User: The surface this antibody Fv covers on its target, a LytTR family transcriptional regulator from Faecalicoccus, spans several loops, a stretch of strand and neighbouring arginines on a helix.

Target: MKVQIQIEKDCTETQVIIITKALSASIQELASRIEKEPLSVLTGIQDEKHVLIKSEEIFRIYADHGKVWIQTKKGLFQIRKTLYQIEELLDEKQFVRISHSEIISLSKIVNFDLSFNGTICVNCIDGSKSYVSRRYVPKIKEILGM

Starting design: VH: QVQLVQSGAEVKKPGSSVKVSCKASGYTLSDYELHWVRQAPGQGLEWIGYIDIEEGKIEYNQKFKDKATITADESTNTAYMELSSLRSEDTAVYYCARADDAFDYWGQGTLVTVSS VL: DIQMTQSPSTLSASVGDRVTITCSASSSVPFVHWYQQKPGKAPKLLIYTTSKLESGVPARFSGSGSGTEFTLTISSLQPDDFATYYCHQGFIDPLTFGQGTKVEVK

The predicted pose of the binder on its target:
Amino acid sequence: MKVQIQIEKDCTETQVIIITKALSASIQELASRIEKEPLSVLTGIQDEKHVLIKSEEIFRIYADHGKVWIQTKKGLFQIRKTLYQIEELLDEKQFVRISHSEIISLSKIVNFDLSFNGTICVNCIDGSKSYVSRRYVPKIKEILGM
Amino acid sequence: QVQLVQSGAEVKKPGSSVKVSCKASGYTLSDYELHWVRQAPGQGLEWIGYIDIEEGKIEYNQKFKDKATITADESTNTAYMELSSLRSEDTAVYYCARADDAFDYWGQGTLVTVSS
Amino acid sequence: DIQMTQSPSTLSASVGDRVTITCSASSSVPFVHWYQQKPGKAPKLLIYTTSKLESGVPARFSGSGSGTEFTLTISSLQPDDFATYYCHQGFIDPLTFGQGTKVEVK
């Protein structure tokens, strides 16, 4: 298999083109890995410095007045991506979207409290609480096997 | 900047209809629920219903189910609410609001006056 | 339907006063939101999810409560705070607002 990288200054979106004689199971698997590989590292901005942030360091990612923030033990980092873009990049086995404005690391959740009228309260290891917005409740119930 | 800009005030006769527009800028309308709320003169806030374009859902307060029709046009990033069979009791300021449970951005309001 | 009842309906206060507004739900809700509205203006979100302060809102505003009882507190009333305040449950259809609390000059 030959790999060729072309740099085009007017490029608006990075593309991968697979040229093959026939569609095979191995080519389908390759295409799937290219489209779905979750990132293990994100780039955040703090004090105008670009910082590489490992996914295991992330407590949550949230939107606040047009900006998106990554919360870690080391502090808050800005990221210049939407929550929709970040959700597509992150491992869905490690992270869950709980509202339009918040993604939480599953490893940072103590429990899900379902004792409230149709909502789910997420209790986190730092003692904080977040409520799942009604649009995302079905997704959380699916993760819980309900 | 996120902004919701509504159409201008309307004066209508009983029995007619009105269509209020709500144009979103600074975000894509399908990314959030878009709600409608009314406020009669000197009164509090009353929820009418919402549209969720991405989920294909439109839900109404039962009180307004036969009064209001909520639609949206993604190509113009604009939501609409049509009120039918207008009566004097429908005189109110009508707001659109963006929501993820809380209503974080509101339109400026559209006064609809129904008088004979 | 979940009825939201605010107390008091009208409150007279002076600059510097501590103001407390309560909101009672007819059955348990997971949280409430609070809005400020000035005459001729759209409501403005102050507090979401009971206690989280919306960005740009002064730190003198705070919220607390759970279950059926919720409170908005202004620790030291400022001239800009004379307005009508609404609590809101935004989770269980039909979404409902409290009837409002008007905070006016004493």

Numbering is sequential along each chain. What does swapping heavy-chain aspartate 31 to glutamate and light-chain phenylalanine 31 to isoleucine do to affinity?

Model: Every structure and binding outcome here is computed rather than measured. For this mutant, predicted affinity holds steady, so the start remains the working design. Heavy-chain residue 31 keeps its backbone hydrogen bond to target His100 and adds one to Arg135. The isoleucine rests against target Tyr131, as the phenylalanine does.

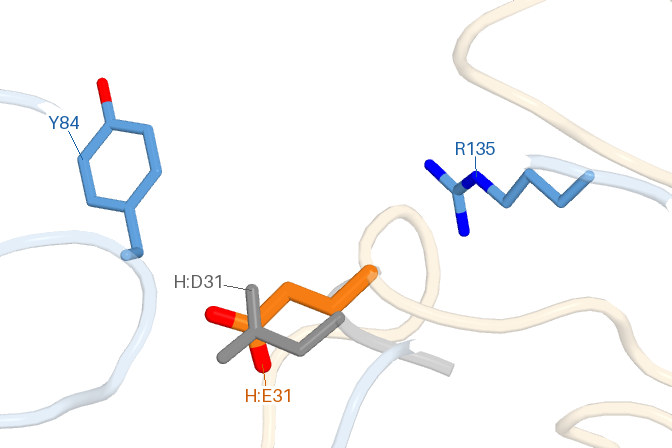
Heavy-chain aspartate 31 to glutamate, old side chain gray and new orange, with target Tyr84 and Arg135 in blue. Throughout, dashed lines are the polar contacts of just the one model drawn; a bond that most other predictions lack is treated as absent in the text.

User: Does light-chain phenylalanine 91 to leucine make the binder stick better?

Model: Yes, predicted binding improves, and this becomes the working design. The phenylalanine lies across target Gly118, Thr119, Ser133 and Arg134. Leucine keeps Thr119 and gains a backbone hydrogen bond to Arg134, while heavy-chain Tyr32 bonds to target His100. The smaller side chain may let the binder settle differently.

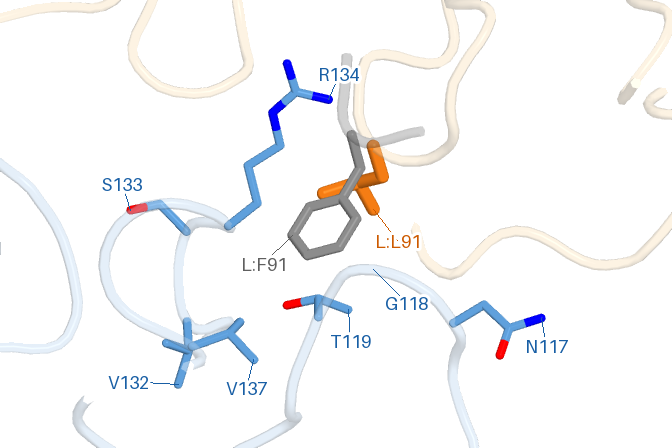
Light-chain phenylalanine 91 to leucine, with target Gly118, Thr119, Ser133 and Arg134.

User: Explain what heavy-chain glutamate 54 to isoleucine with light-chain glycine 90 to aspartate does.

Model: It severely impairs predicted binding, and neither swap stays. Isoleucine cannot keep Glu54's salt bridge to target Arg135, and aspartate may crowd a spot where glycine only grazes target Arg134. The mutant cannot be placed reliably, so both explanations are conjecture.

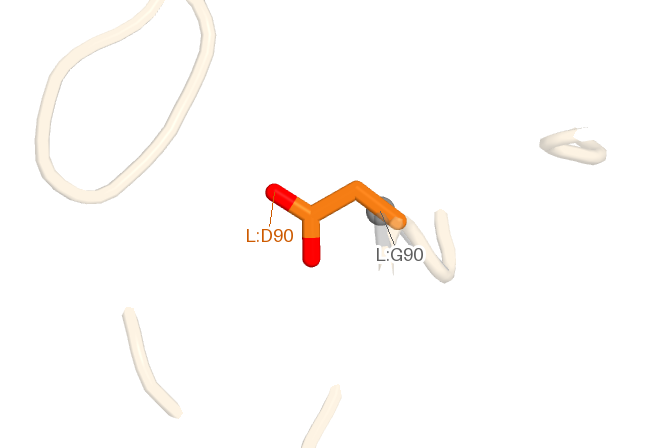
Light-chain glycine 90 to aspartate, with no target residue near enough to draw.

User: Categorise this mutant: heavy-chain aspartate 31 to glutamate, glutamate 54 to tryptophan and aspartate 101 to histidine, plus light-chain leucine 53 to serine.

Model: Affinity-neutral in the prediction, so the working design stands. Trp54 trades a salt bridge for packing against target Tyr84 and Arg135. His101 reaches along target Tyr131, Val132 and Ser133 but loses the aspartate's bond to the Arg134 backbone. Residue 31's backbone bond moves from target Arg135 to His100, and residue 53 hardly participates. Gains and losses may cancel.

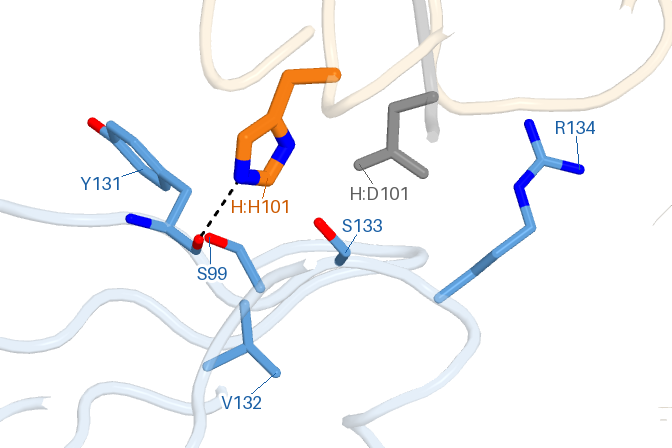
Heavy-chain aspartate 101 to histidine, with target Tyr131, Val132 and Ser133.

User: Is the binder improved by heavy-chain glutamate 55 to tyrosine and aspartate 100 to serine, with light-chain proline 30 to phenylalanine and serine 55 to phenylalanine?

Model: It appears not; predicted binding worsens sharply, and the mutant is dropped. Serine may be too short to keep Asp100's hydrogen bonds to target Ser133 and the His100 backbone. The phenylalanines might not fit where Pro30 meets target Phe116, Thr119 and Tyr131, or where Ser55 meets target His65. No trustworthy pose emerges, and no swap can be singled out.

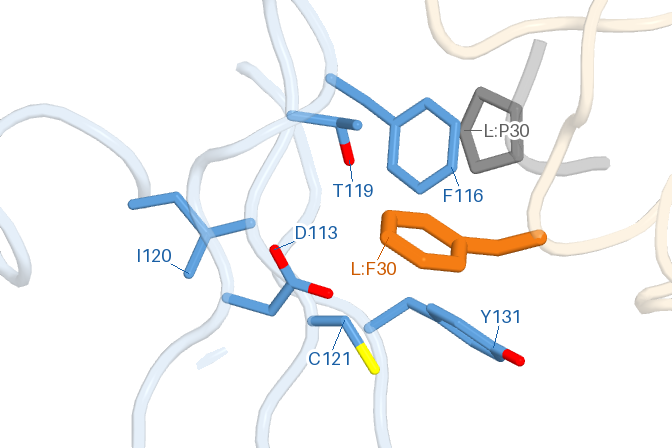
Light-chain proline 30 to phenylalanine, with target Phe116, Thr119 and Tyr131.

User: What happens to affinity with heavy-chain aspartate 31 to glutamate and aspartate 101 to phenylalanine, plus light-chain proline 30 to alanine and isoleucine 92 to glutamate?

Model: Predicted affinity rises, and all four swaps enter the working design. Where Asp101 touches target Ser133 and Arg134, Phe101 spreads over Ser99, Tyr131, Val132 and Ser133, a strand surface that plausibly suits a flat ring. Glu92 adds a hydrogen bond to the existing packing against target Asn117. Ala30 retains only target Phe116, and residue 31 keeps its backbone bond to target Arg135. The credit cannot be assigned to one swap.

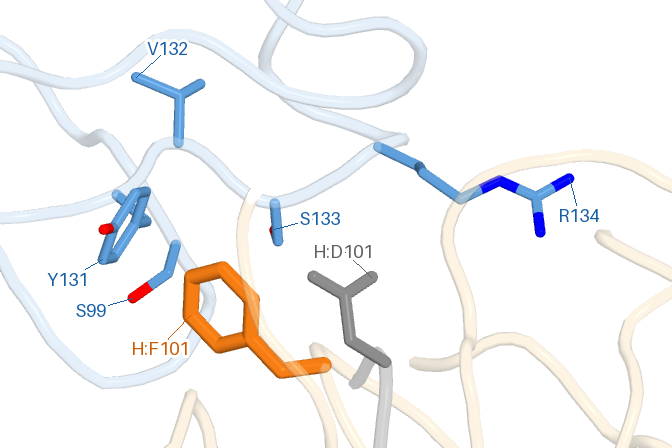
Heavy-chain aspartate 101 to phenylalanine, with target Ser99, Tyr131, Val132 and Ser133.

User: Does it stick better with heavy-chain phenylalanine 101 to tyrosine and light-chain alanine 30 to glycine?

Model: No, modelled binding is worse, so both are discarded. Tyrosine bonds to the target's Tyr131 backbone but loses Val132, while glycine only brushes target Phe116. Light-chain Glu92 also lets go of target Asn117. The added hydroxyl or a looser loop could be responsible.

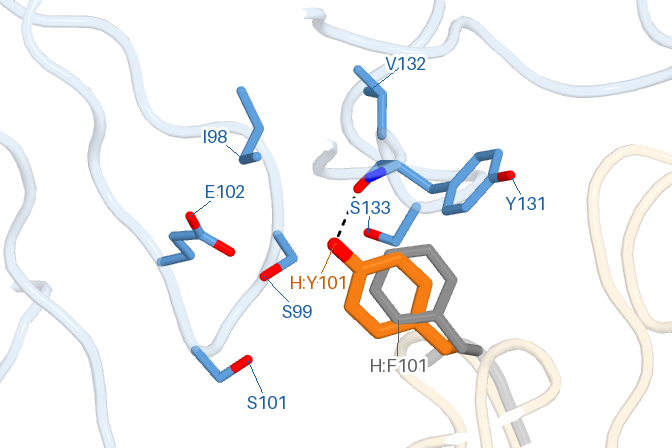
Heavy-chain phenylalanine 101 to tyrosine, with target Ser99, Tyr131, Val132 and Ser133.

User: Explain what returning heavy-chain glutamate 31 to aspartate does.

Model: It leaves predicted binding essentially unchanged, and Glu31 stays. Both residues bond through their backbone to target Arg135, and aspartate also reaches His100 that way. That may be why side-chain length matters little here.

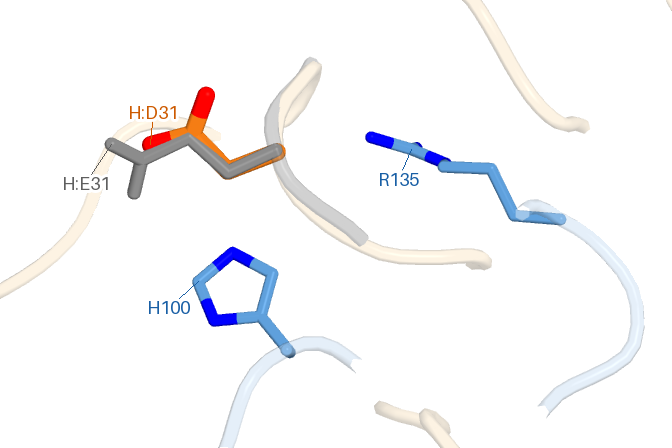
Heavy-chain glutamate 31 to aspartate, with target His100 and Arg135.

User: Categorise heavy-chain glutamate 31 to aspartate combined with light-chain serine 28 to glycine, leucine 91 to histidine and aspartate 93 to serine.

Model: Affinity-neutral as computed, so nothing carries forward. Ser93 gives up a salt bridge to target Arg134, but heavy-chain Glu33 forms one. His91 keeps the leucine's packing and adds hydrogen bonds to target Asn117 and Arg134, perhaps also compensating. Residue 31 keeps its backbone bond, and residue 28 stays peripheral.

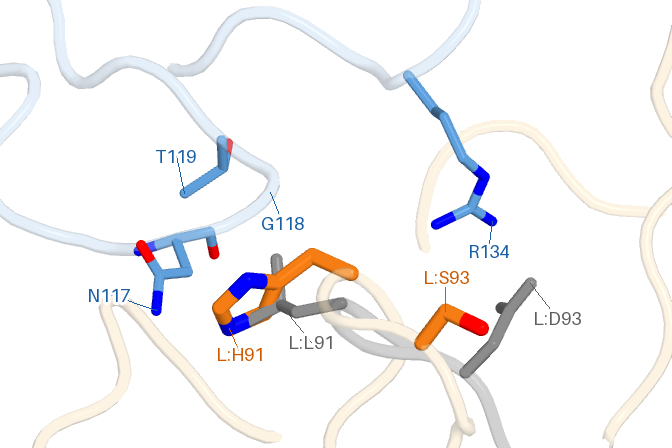
Light-chain leucine 91 to histidine and aspartate 93 to serine, with target Asn117, Gly118, Thr119 and Arg134.

User: Is the binder improved by heavy-chain tyrosine 32 to threonine and glutamate 55 to phenylalanine?

Model: It appears so; predicted binding strengthens, and this is now the working design. Thr32 still touches target His100, without the tyrosine's hydrogen bond. Phe55 lies against target Arg135, which the glutamate scarcely reaches, and aromatic rings generally pair well with arginine's flat, charged group. Heavy-chain Glu33 also regains its bridge to target Arg134. Either swap, or both, could account for the gain.

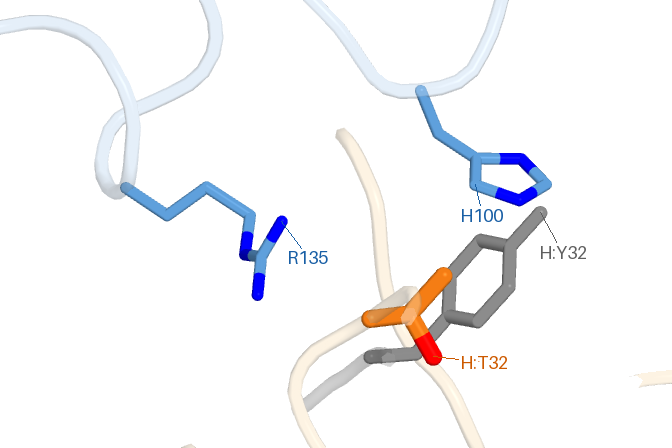
Heavy-chain tyrosine 32 to threonine, with target His100 and Arg135.

User: What does heavy-chain aspartate 100 to leucine do to affinity?

Model: It lowers predicted affinity greatly, so Asp100 stays. Leucine still touches target His100 but loses the Ser99 contact and the hydrogen bonds to Ser133 and the His100 backbone. With no other swap present, this suggests that the polar site needs hydrogen-bond acceptors, which leucine's side chain lacks.

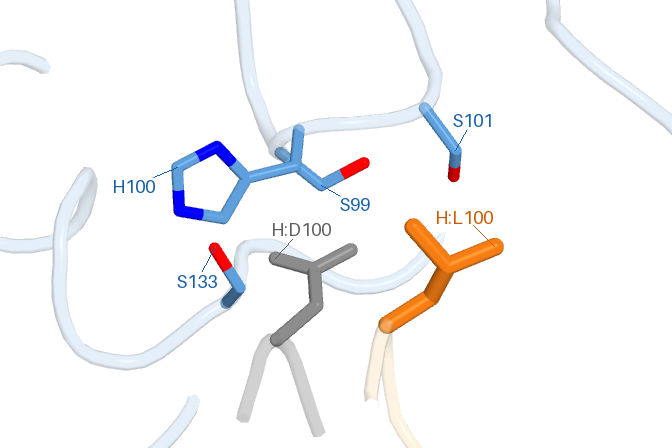
Heavy-chain aspartate 100 to leucine, with target Ser99, His100, Ser101 and Ser133.

User: Do heavy-chain aspartate 52 to glutamine and phenylalanine 101 to isoleucine make it stick better?

Model: No, they weaken predicted binding, and neither is kept. Neutral Gln52 touches target Arg135 without the salt bridge. Ile101 holds target Tyr131 and Ser133 but misses Ser99 and Val132. Lost charge, reduced coverage or both may explain it.

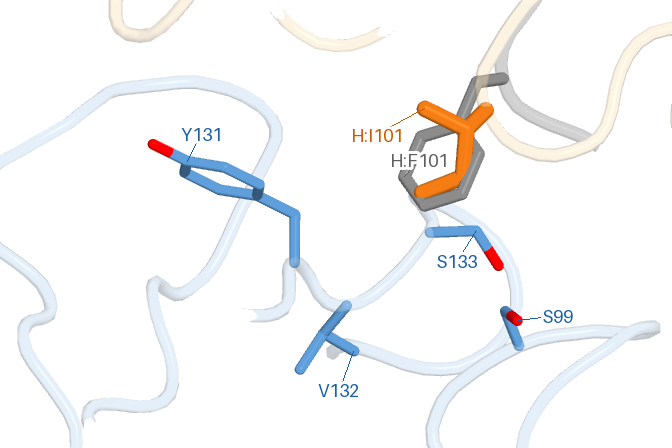
Heavy-chain phenylalanine 101 to isoleucine, with target Ser99, Tyr131, Val132 and Ser133.

User: Explain the effect of heavy-chain tyrosine 50 to phenylalanine and aspartate 100 to glutamate, with light-chain serine 55 to glycine and leucine 91 to lysine.

Model: They strongly impair modelled binding, leaving the working design as it is. Gly55 loses the hydrogen bond to target His65, Lys91 loses target Thr119, and light-chain Glu92 parts from target Asn117. Lysine may also be unwelcome near the target's arginines. Yet Glu100 keeps the aspartate's hydrogen bonds and Phe50 gains packing against target Arg134, so the contacts do not fully explain so large a drop.

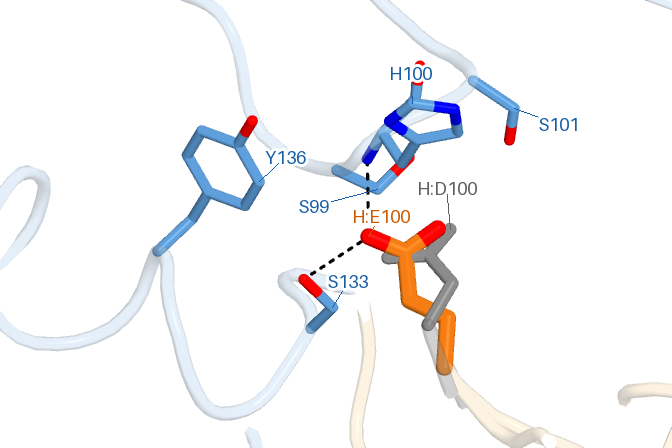
Heavy-chain aspartate 100 to glutamate, with target Ser99, His100 and Ser133.

User: Categorise heavy-chain glutamate 31 to methionine, threonine 32 to leucine and tyrosine 50 to isoleucine, with light-chain glutamate 92 to proline.

Model: Affinity-reducing by prediction, so the mutant is set aside. Met31 loses the glutamate's hydrogen bond to target His100, and Pro92 loses the one to target Asn117. Leu32 still meets target His100, and Ile50 leans on target Arg134. The lost polar contacts may outweigh that packing.

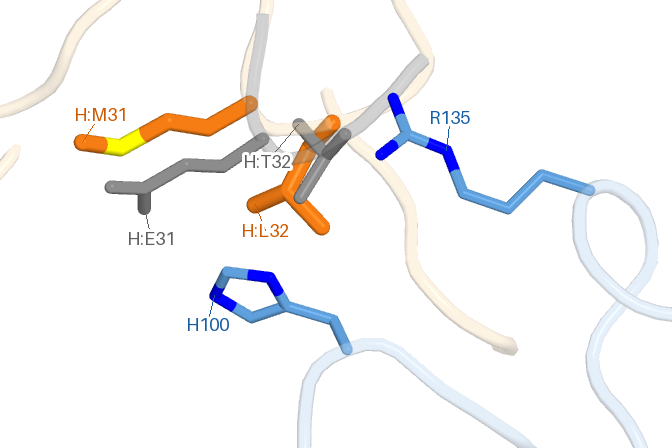
Heavy-chain glutamate 31 to methionine and threonine 32 to leucine, with target His100 and Arg135.

User: Which design is best overall, and what does this target want?

Model: The working design, whose predicted binding is far better than the start's, with a confidently modelled interface. It carries heavy-chain Glu31, Thr32, Phe55 and Phe101, and light-chain Ala30, Leu91 and Glu92.

Final design: VH: QVQLVQSGAEVKKPGSSVKVSCKASGYTLSETELHWVRQAPGQGLEWIGYIDIEFGKIEYNQKFKDKATITADESTNTAYMELSSLRSEDTAVYYCARADFAFDYWGQGTLVTVSS VL: DIQMTQSPSTLSASVGDRVTITCSASSSVAFVHWYQQKPGKAPKLLIYTTSKLESGVPARFSGSGSGTEFTLTISSLQPDDFATYYCHQGLEDPLTFGQGTKVEVK

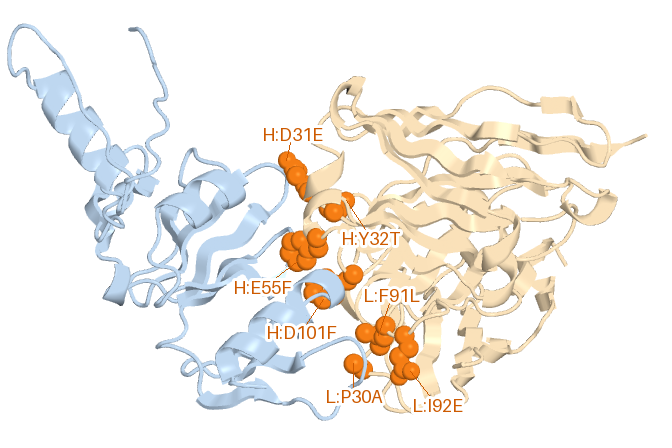
The whole final complex, target pale blue and binder pale orange, with side chains that differ from the start as orange spheres.

On the heavy chain, the predictions most clearly favor aspartate at 100, hydrogen bonding to target His100 and Ser133. Evidence from combined swaps supports phenylalanine at 101 across the strand surface, and acids at 52 and 54 with an aromatic ring at 55 around target Arg135. Either acid serves at 31.

On the light chain, they favor leucine over phenylalanine at 91, against target Gly118 and Thr119. Less certainly, they favor alanine at 30 by target Phe116 and a hydrogen-bonding residue at 92 for target Asn117. Target Arg134 finds an acidic partner in light-chain Asp93 or heavy-chain Glu33.

The predictions argue most directly against leucine at heavy-chain 100. Tyrosine or isoleucine at heavy-chain 101, and light-chain Phe30, Gly30, Asp90 or Lys91, also warrant caution, though each appears only alongside other swaps.